The target was the flagellar biosynthesis/type III secretory pathway chaperone from Garciella nitratireducens.

Target sequence: MELIDFLKKQKELLEDIKNCLEREKQVLIKGEGKNLLEIVKEKQDYISILNAIEKERNQSYPDLNLREMEKQGKLPFDIKKIGNELRSLSEKISILQQTNILLTKQSLEYINTLLFIFQGNEKSINLSYSPDGKLGSNINQDSSILDTSV

Starting minibinder, 66 residues: MDALKEILKVRIEQNEAYNAMIKILIDSIWEPPDPPYRRARKEAEEAFDELYERLVALREEAERQQ

Structure prediction before any mutation:
């Protein structure tokens, strides 16, 4: 298997992971938690395949270093292009993951606020507004309401 | 309610580990990781696997409490 073929397979998997994260985002926005475990299982399957491809690639190309190849003028254009596409996809995936983490944190803050209210601990309400958390449970309640189905 | 809070906390940690694993794996194509980088990747992989198993167990516990 050629180096380009390994990198193309990894790109396809990153695209699949990105699509999975977009579906996760929609589940989090709608508060429909019953599909989240299926999404988590799908993410685990994709990363397992991605790791297996990397292991096989490292066996065929044990000292792969695209940065060094580029410095030496030995980096084929098609390899450079897909290498840059992989980094771009990784950055998009990171942004999606950060968004999904934020949505999950907002749901957690909403639940914490409900617990304080039911416990009659009024002085604890101020803790739901962290300096970095401008979107508290009081501002975005529709997206923060979660059932127990995860 | 406690099971739901724990599920959400575990999911936050799992998503952080997942993001770290992907970033380290892709960056390693351009620059092979030095020892601290390889250690960080191994730690993220272990955390993801542990958190997945914990998430499954917490989901099953929450279903029993319904």
């Amino acid at each position: 298997m050629e180096l380009i073929d390994f990198l193309k397979k990894q790109k396809e998997l990153l695209e699949d992971i990105k699509n999975c994260l977009e579906r996760e985002k929609q589940v989090l926005i709608k508060g429909e938690g019953k599909n989240l475990l299926e999404i988590v299982k799908e993410k685990q399957d994709y990363i397992s395949i991605l790791n297996a491809i990397e292991k096989e690639r490292n066996q065929s190309y044990p000292d792969l270093n695209l940065r060094e190849m580029e410095k030496q003028g030995k980096l084929p254009f098609d390899i450079k292009k897909i290498g840059n596409e992989l980094r771009s996809l990784s950055e998009k995936i990171s942004i999606l993951q950060q968004t999904n983490i934020l949505l999950t944190k907002q749901s957690l803050e909403y639940i914490n606020t409900l617990l304080f209210i039911f416990q009659g601990n009024e002085k604890s309400i101020n803790l739901s507004y962290s300096p970095d958390g401008k979107l508290g449970s009081n501002i975005n309640q529709d997206s923060s309401i979660l059932d127990t189905s995860v | 309610m406690d099971a739901l809070k724990e599920i959400l906390k575990v999911r936050i940690e799992q998503n952080e580990a997942y993001n770290a694993m992907i970033k380290i794996l892709i960056d390693s194509i351009w620059e092979p990781p030095d020892p601290p980088y390889r250690r960080a990747r191994k730690e993220a992989e272990e955390a993801f696997d542990e958190l997945y198993e914990r998430l499954v167990a917490l989901r099953e516990e929450a279903e029993r409490q319904q």

All structures and binding effects described here were computed, and confirming them would take experiments.

The first mutant made two replacements in the starting design, the initial reference: I7M in helix 1 and R41P in helix 2. I7 had rested against target V150, while R41 had formed a hydrogen bond to target N51 and a salt bridge with E54. Predicted binding was about the same, and the reference was kept. Neither new residue held a steady target contact, and binder S28 lost its hydrogen bond to target E54. These interactions may have been dispensable, or offset by new ones, such as those between binder Y18 and target Q44.

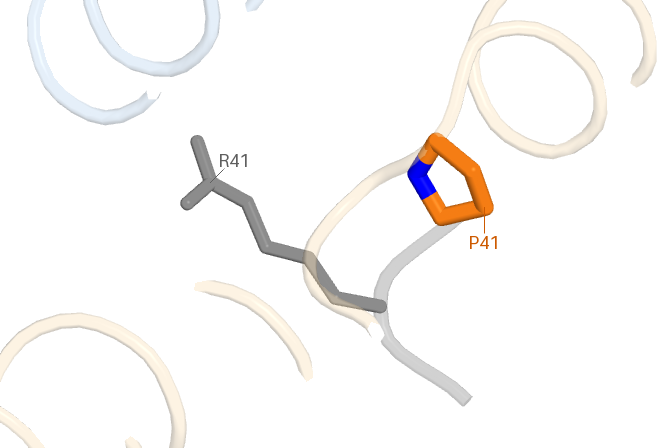
R41P with the old binder overlaid on the new pose, the old side chain gray and the new orange; target residues, blue in close-ups, were too distant to appear. In every panel, a dashed line is a polar contact in that particular model; only those that persist from model to model count as bonds in the text.

W30P changed the end of helix 1. The tryptophan had lain against target L66, R67, L75, G83, N84 and R87, with hydrogen bonds from its backbone to those of L66 and R67 and from its side chain to the G83 backbone. By the model, this mutant was far less likely to bind, and it was dropped. It could not be placed reliably on the target, so its contacts were unknown. Proline lacks both the broad indole ring and a backbone NH, and probably disrupted packing and hydrogen bonding together.

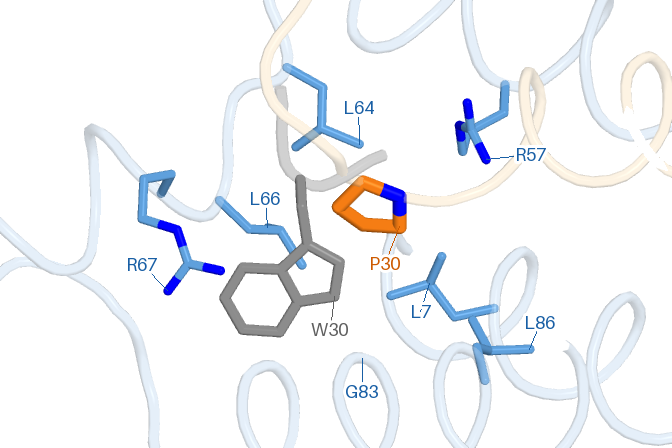
W30P overlaid on the earlier design's pose, with target L66, R67 and G83.

About a turn earlier in that helix, I26N replaced an isoleucine nestled among target L14, L86, R87 and S90. Predicted binding was weaker, so isoleucine stayed. The asparagine still touched R87 and S90 and hydrogen-bonded to the R87 backbone, but it lost both leucines. A polar amide was apparently a poor exchange for hydrocarbon beside this hydrophobic patch.

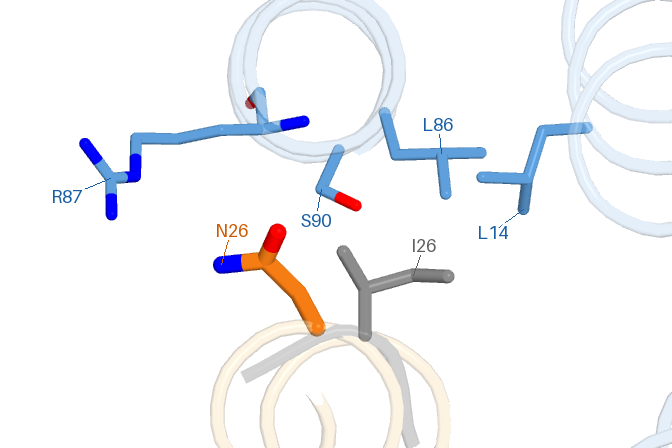
I26N among target L14, L86, R87 and S90.

I22W altered another helix 1 isoleucine, which had touched target I17. The model rated the mutant less likely to bind, and it was set aside. Tryptophan reached target I17, L21, I47, I93 and Q97, but neighboring binder Y18 lost its contact with I17 and its hydrogen bond to the target K43 backbone. The bulky ring may have gained its wider reach by crowding its neighbors.

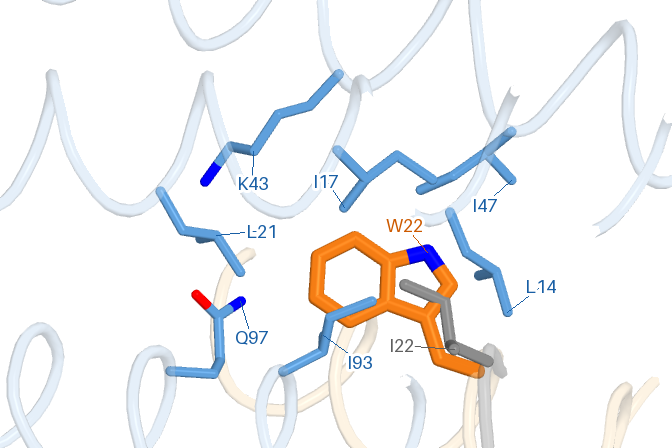
I22W with target I17, L21, I47, I93 and Q97.

L25Y in helix 1 came paired with R41K in helix 2. L25 had leaned on target L50, N51 and E54, and R41 had made polar contacts with the latter two. There was little change in predicted binding, and neither replacement was kept. Tyrosine retained the leucine's partners and added a hydrogen bond to N51, while lysine preserved only the E54 salt bridge. The bond to N51 had effectively moved between binder helices, which could explain the even result.

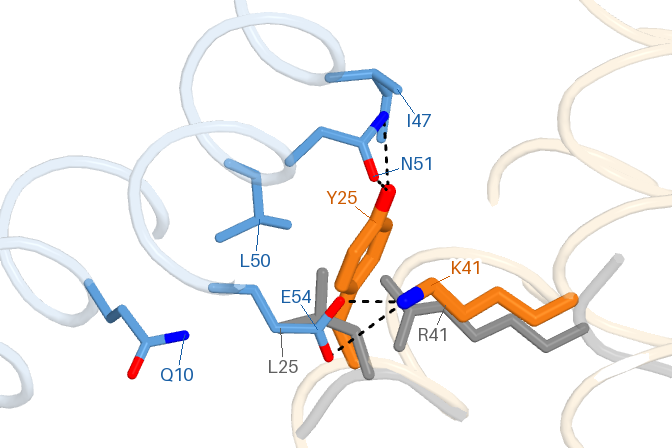
L25Y and R41K near target L50, N51 and E54.

In helix 1, R11Y replaced an arginine that had formed a salt bridge with target E24 and touched L36. The mutant was about as likely to bind as the reference, by the model, and arginine remained. Tyrosine hydrogen-bonded to E24 and lay against E24, L36 and V40 of the target. Its polar tip and added packing plausibly made up for the missing charge.

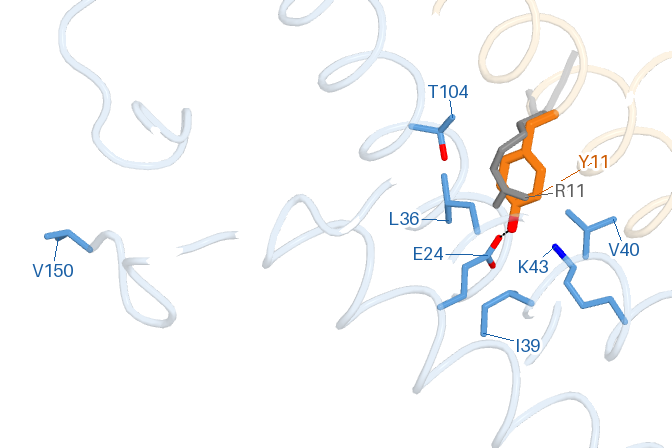
R11Y beside target E24, L36 and V40.

P32T lay in the loop between the binder's helices, where proline had contacted target N65. Predicted binding hardly moved, leaving the reference in place. Threonine formed a hydrogen bond to the backbone of target L64 instead, apparently a trade of similar value.

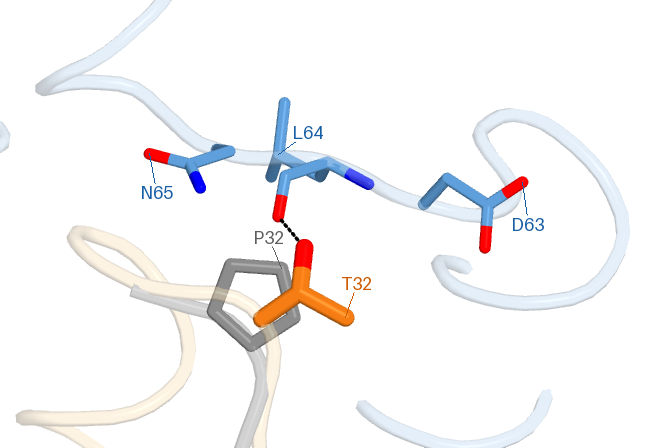
P32T with target D63, L64 and N65.

E16K reversed the charge of a helix 1 residue that had only grazed target I101 and K105. The model found no real difference in the likelihood of binding, and glutamate was retained. The new lysine sat near the likewise positive K105. Any repulsion was probably small because flexible side chains at an interface's edge can turn toward water.

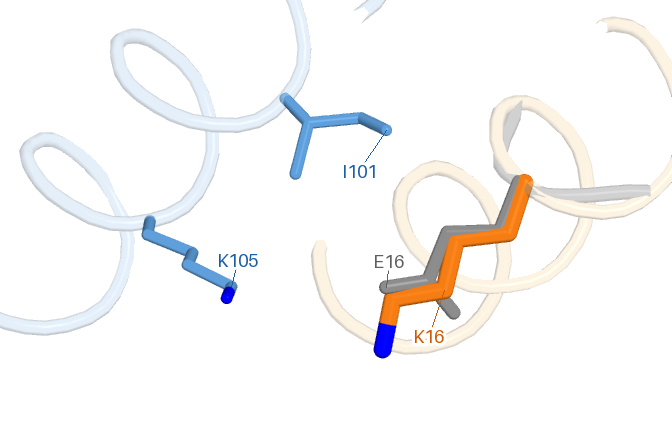
E16K near target I101 and K105.

Y18L and N19D changed adjacent residues in the middle of helix 1. Y18 had touched target I17, K43 and I47 and hydrogen-bonded to the K43 backbone; N19 had touched target S94 and Q97, with a hydrogen bond to S94. Predicted binding was stronger, and this mutant became the reference. Leucine settled against target I47 and Q97, while aspartate kept the asparagine's contacts and added a hydrogen bond to target Q98. Binder I22 and F48 also gained contact with I47, although binder L25 and S28 lost their respective links to target N51 and E54. The smaller leucine may have allowed a closer fit, and the carboxylate may have suited its polar neighbors, but neither replacement was tested alone.

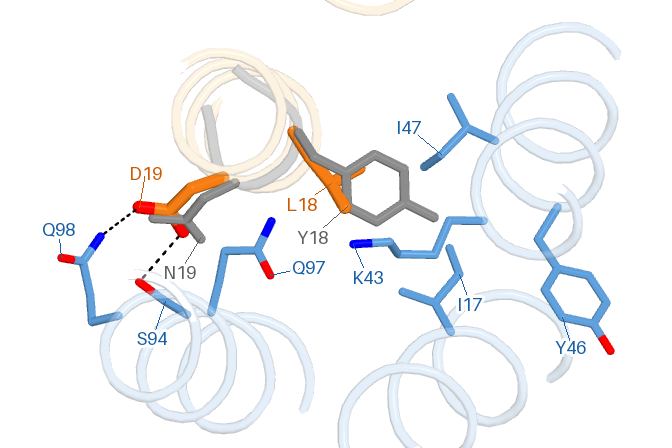
Y18L and N19D with target K43, I47, S94, Q97 and Q98.

K23N shortened a helix 1 side chain that had hydrogen-bonded to target S94. The mutant and the new reference were about equally likely to bind, by the model, so lysine stayed. Asparagine bonded to target S90 instead, and one serine partner seemed to serve as well as the other.

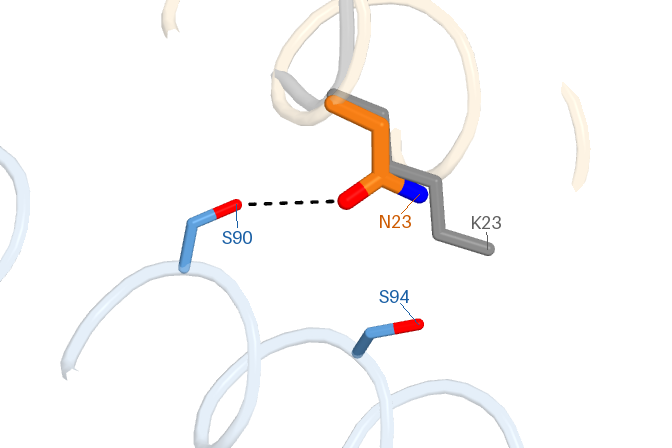
K23N beside target S90 and S94.

On helix 2, F48M removed an aromatic ring that had rested on target Q44 and I47. The result was weaker predicted binding, and the mutant was discarded. Methionine reached only I47, and binder D49 lost its hydrogen bond to Q44. The broad, rigid ring had probably covered this surface better and helped hold Q44 in position.

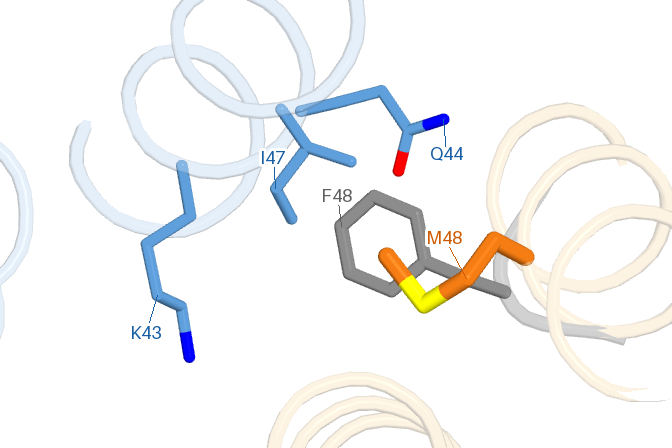
F48M with target K43, Q44 and I47.

The next mutant combined I7T in helix 1 with Y52L in helix 2. In this reference I7 had no persistent target contact, whereas Y52 lay across target V40, K41 and Q44. By the model, the pair made binding less likely, and it was not carried forward. Threonine also had no lasting partner, leucine kept only Q44, and binder N15 lost its hydrogen bond with target Q97. Losing the tyrosine's reach was a plausible cause, though threonine, which favors helices poorly, could have contributed.

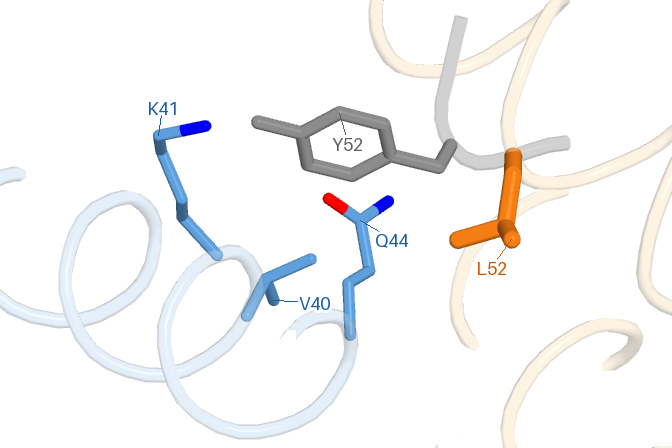
Y52L near target V40, K41 and Q44.

L25M replaced the helix 1 leucine that now touched target L50 and E54. Predicted binding was far stronger, making this mutant the reference. Methionine touched the same residues, and the only added contact was a distant one, between binder L55 and target V150. The contacts did not explain so large a gain. A flexible, unbranched chain may have fitted better than leucine or tyrosine, although tyrosine had been tried only alongside R41K in the starting design.

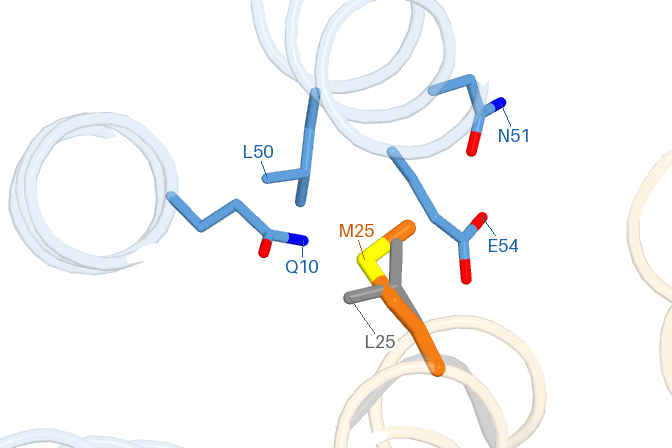
L25M with target Q10, L50, N51 and E54.

D49Q removed the charge from a helix 2 residue that had hydrogen-bonded to target Q44. This left predicted binding essentially unchanged, and aspartate was kept. Glutamine made the same bond, suggesting that a polar group sufficed here. Elsewhere, binder L55 shifted from target V150 to V40, and binder L4 and R59 lost contacts near the target's C terminus, at no evident net cost.

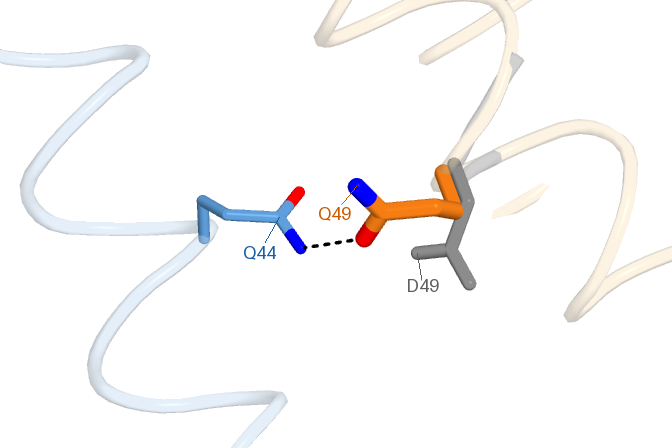
D49Q beside target Q44.

P32G in the connecting loop was combined with R59F toward the end of helix 2. Proline had touched target N65, and arginine had touched target V150. The model judged this mutant much less likely to bind, and the reference stood. Glycine only brushed target L64 and N65, while phenylalanine lay against target L36 and L37. Binder L4, I7 and D19 lost their packing with target L146, V150 and Q97, respectively. Glycine may have loosened the loop beside binder W30 in a way threonine had not, or the new ring may have shifted the helices; the effects could not be separated.

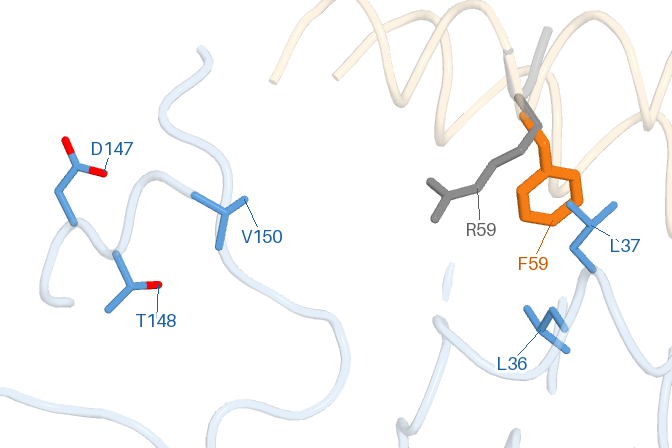
R59F with target L36, L37 and V150.

Another mutant joined P32G with L4E, near the start of helix 1. L4 had rested against target I111 and L146, and P32 against target N65. Predicted binding was far weaker, and neither replacement was adopted. Glutamate scarcely reached I111, and glycine again only skimmed target L64 and N65. Binder W30 lost its backbone hydrogen bond to target L66, and binder I26 lost target L14, though some contacts formed elsewhere. A charge beside hydrophobic residues and a looser loop were both plausible causes. Appearing in both mutants made P32G suspect, but it was never tested alone.

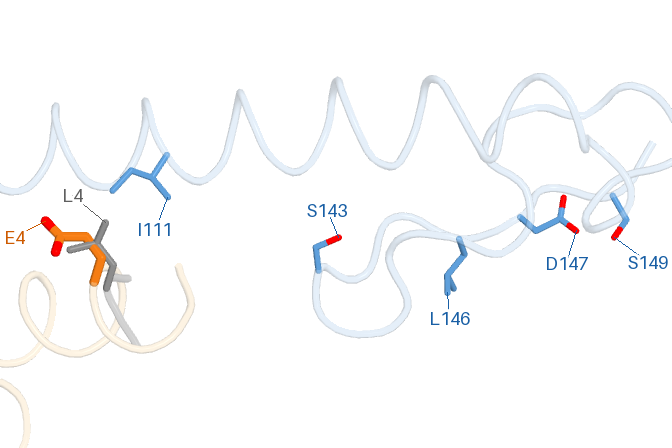
L4E near target I111 and L146.

The best design overall carried Y18L, N19D and L25M, and its predicted binding was far stronger than that of the start.

Final sequence: MDALKEILKVRIEQNEALDAMIKIMIDSIWEPPDPPYRRARKEAEEAFDELYERLVALREEAERQQ

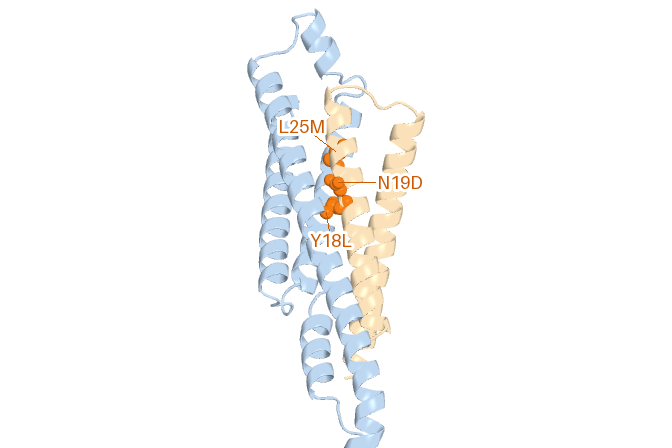
The final complex, with the target pale blue, the binder pale orange and the side chains that differed from the start as orange spheres.

Taken together, the predictions favored a largely hydrophobic face along binder helix 1, with moderately sized side chains at 22 and 26, methionine at 25, and tryptophan at 30, whose backbone paired with target L66 and R67. Leucine at 18 and aspartate at 19 were favored as a pair, facing target I47 and the polar S94 and Q98, respectively. On helix 2, an aromatic ring suited position 48, and probably 52, along the target surface from V40 to I47. Binder positions 11, 16, 23 and 49 tolerated the polar alternatives tried, and the salt bridge from 41 appeared dispensable. The predictions argued against proline at 30, a polar amide at 26, tryptophan's bulk at 22 and methionine at 48. From paired replacements only, they also counseled caution with a charge at 4, glycine at 32, leucine at 52 and phenylalanine at 59.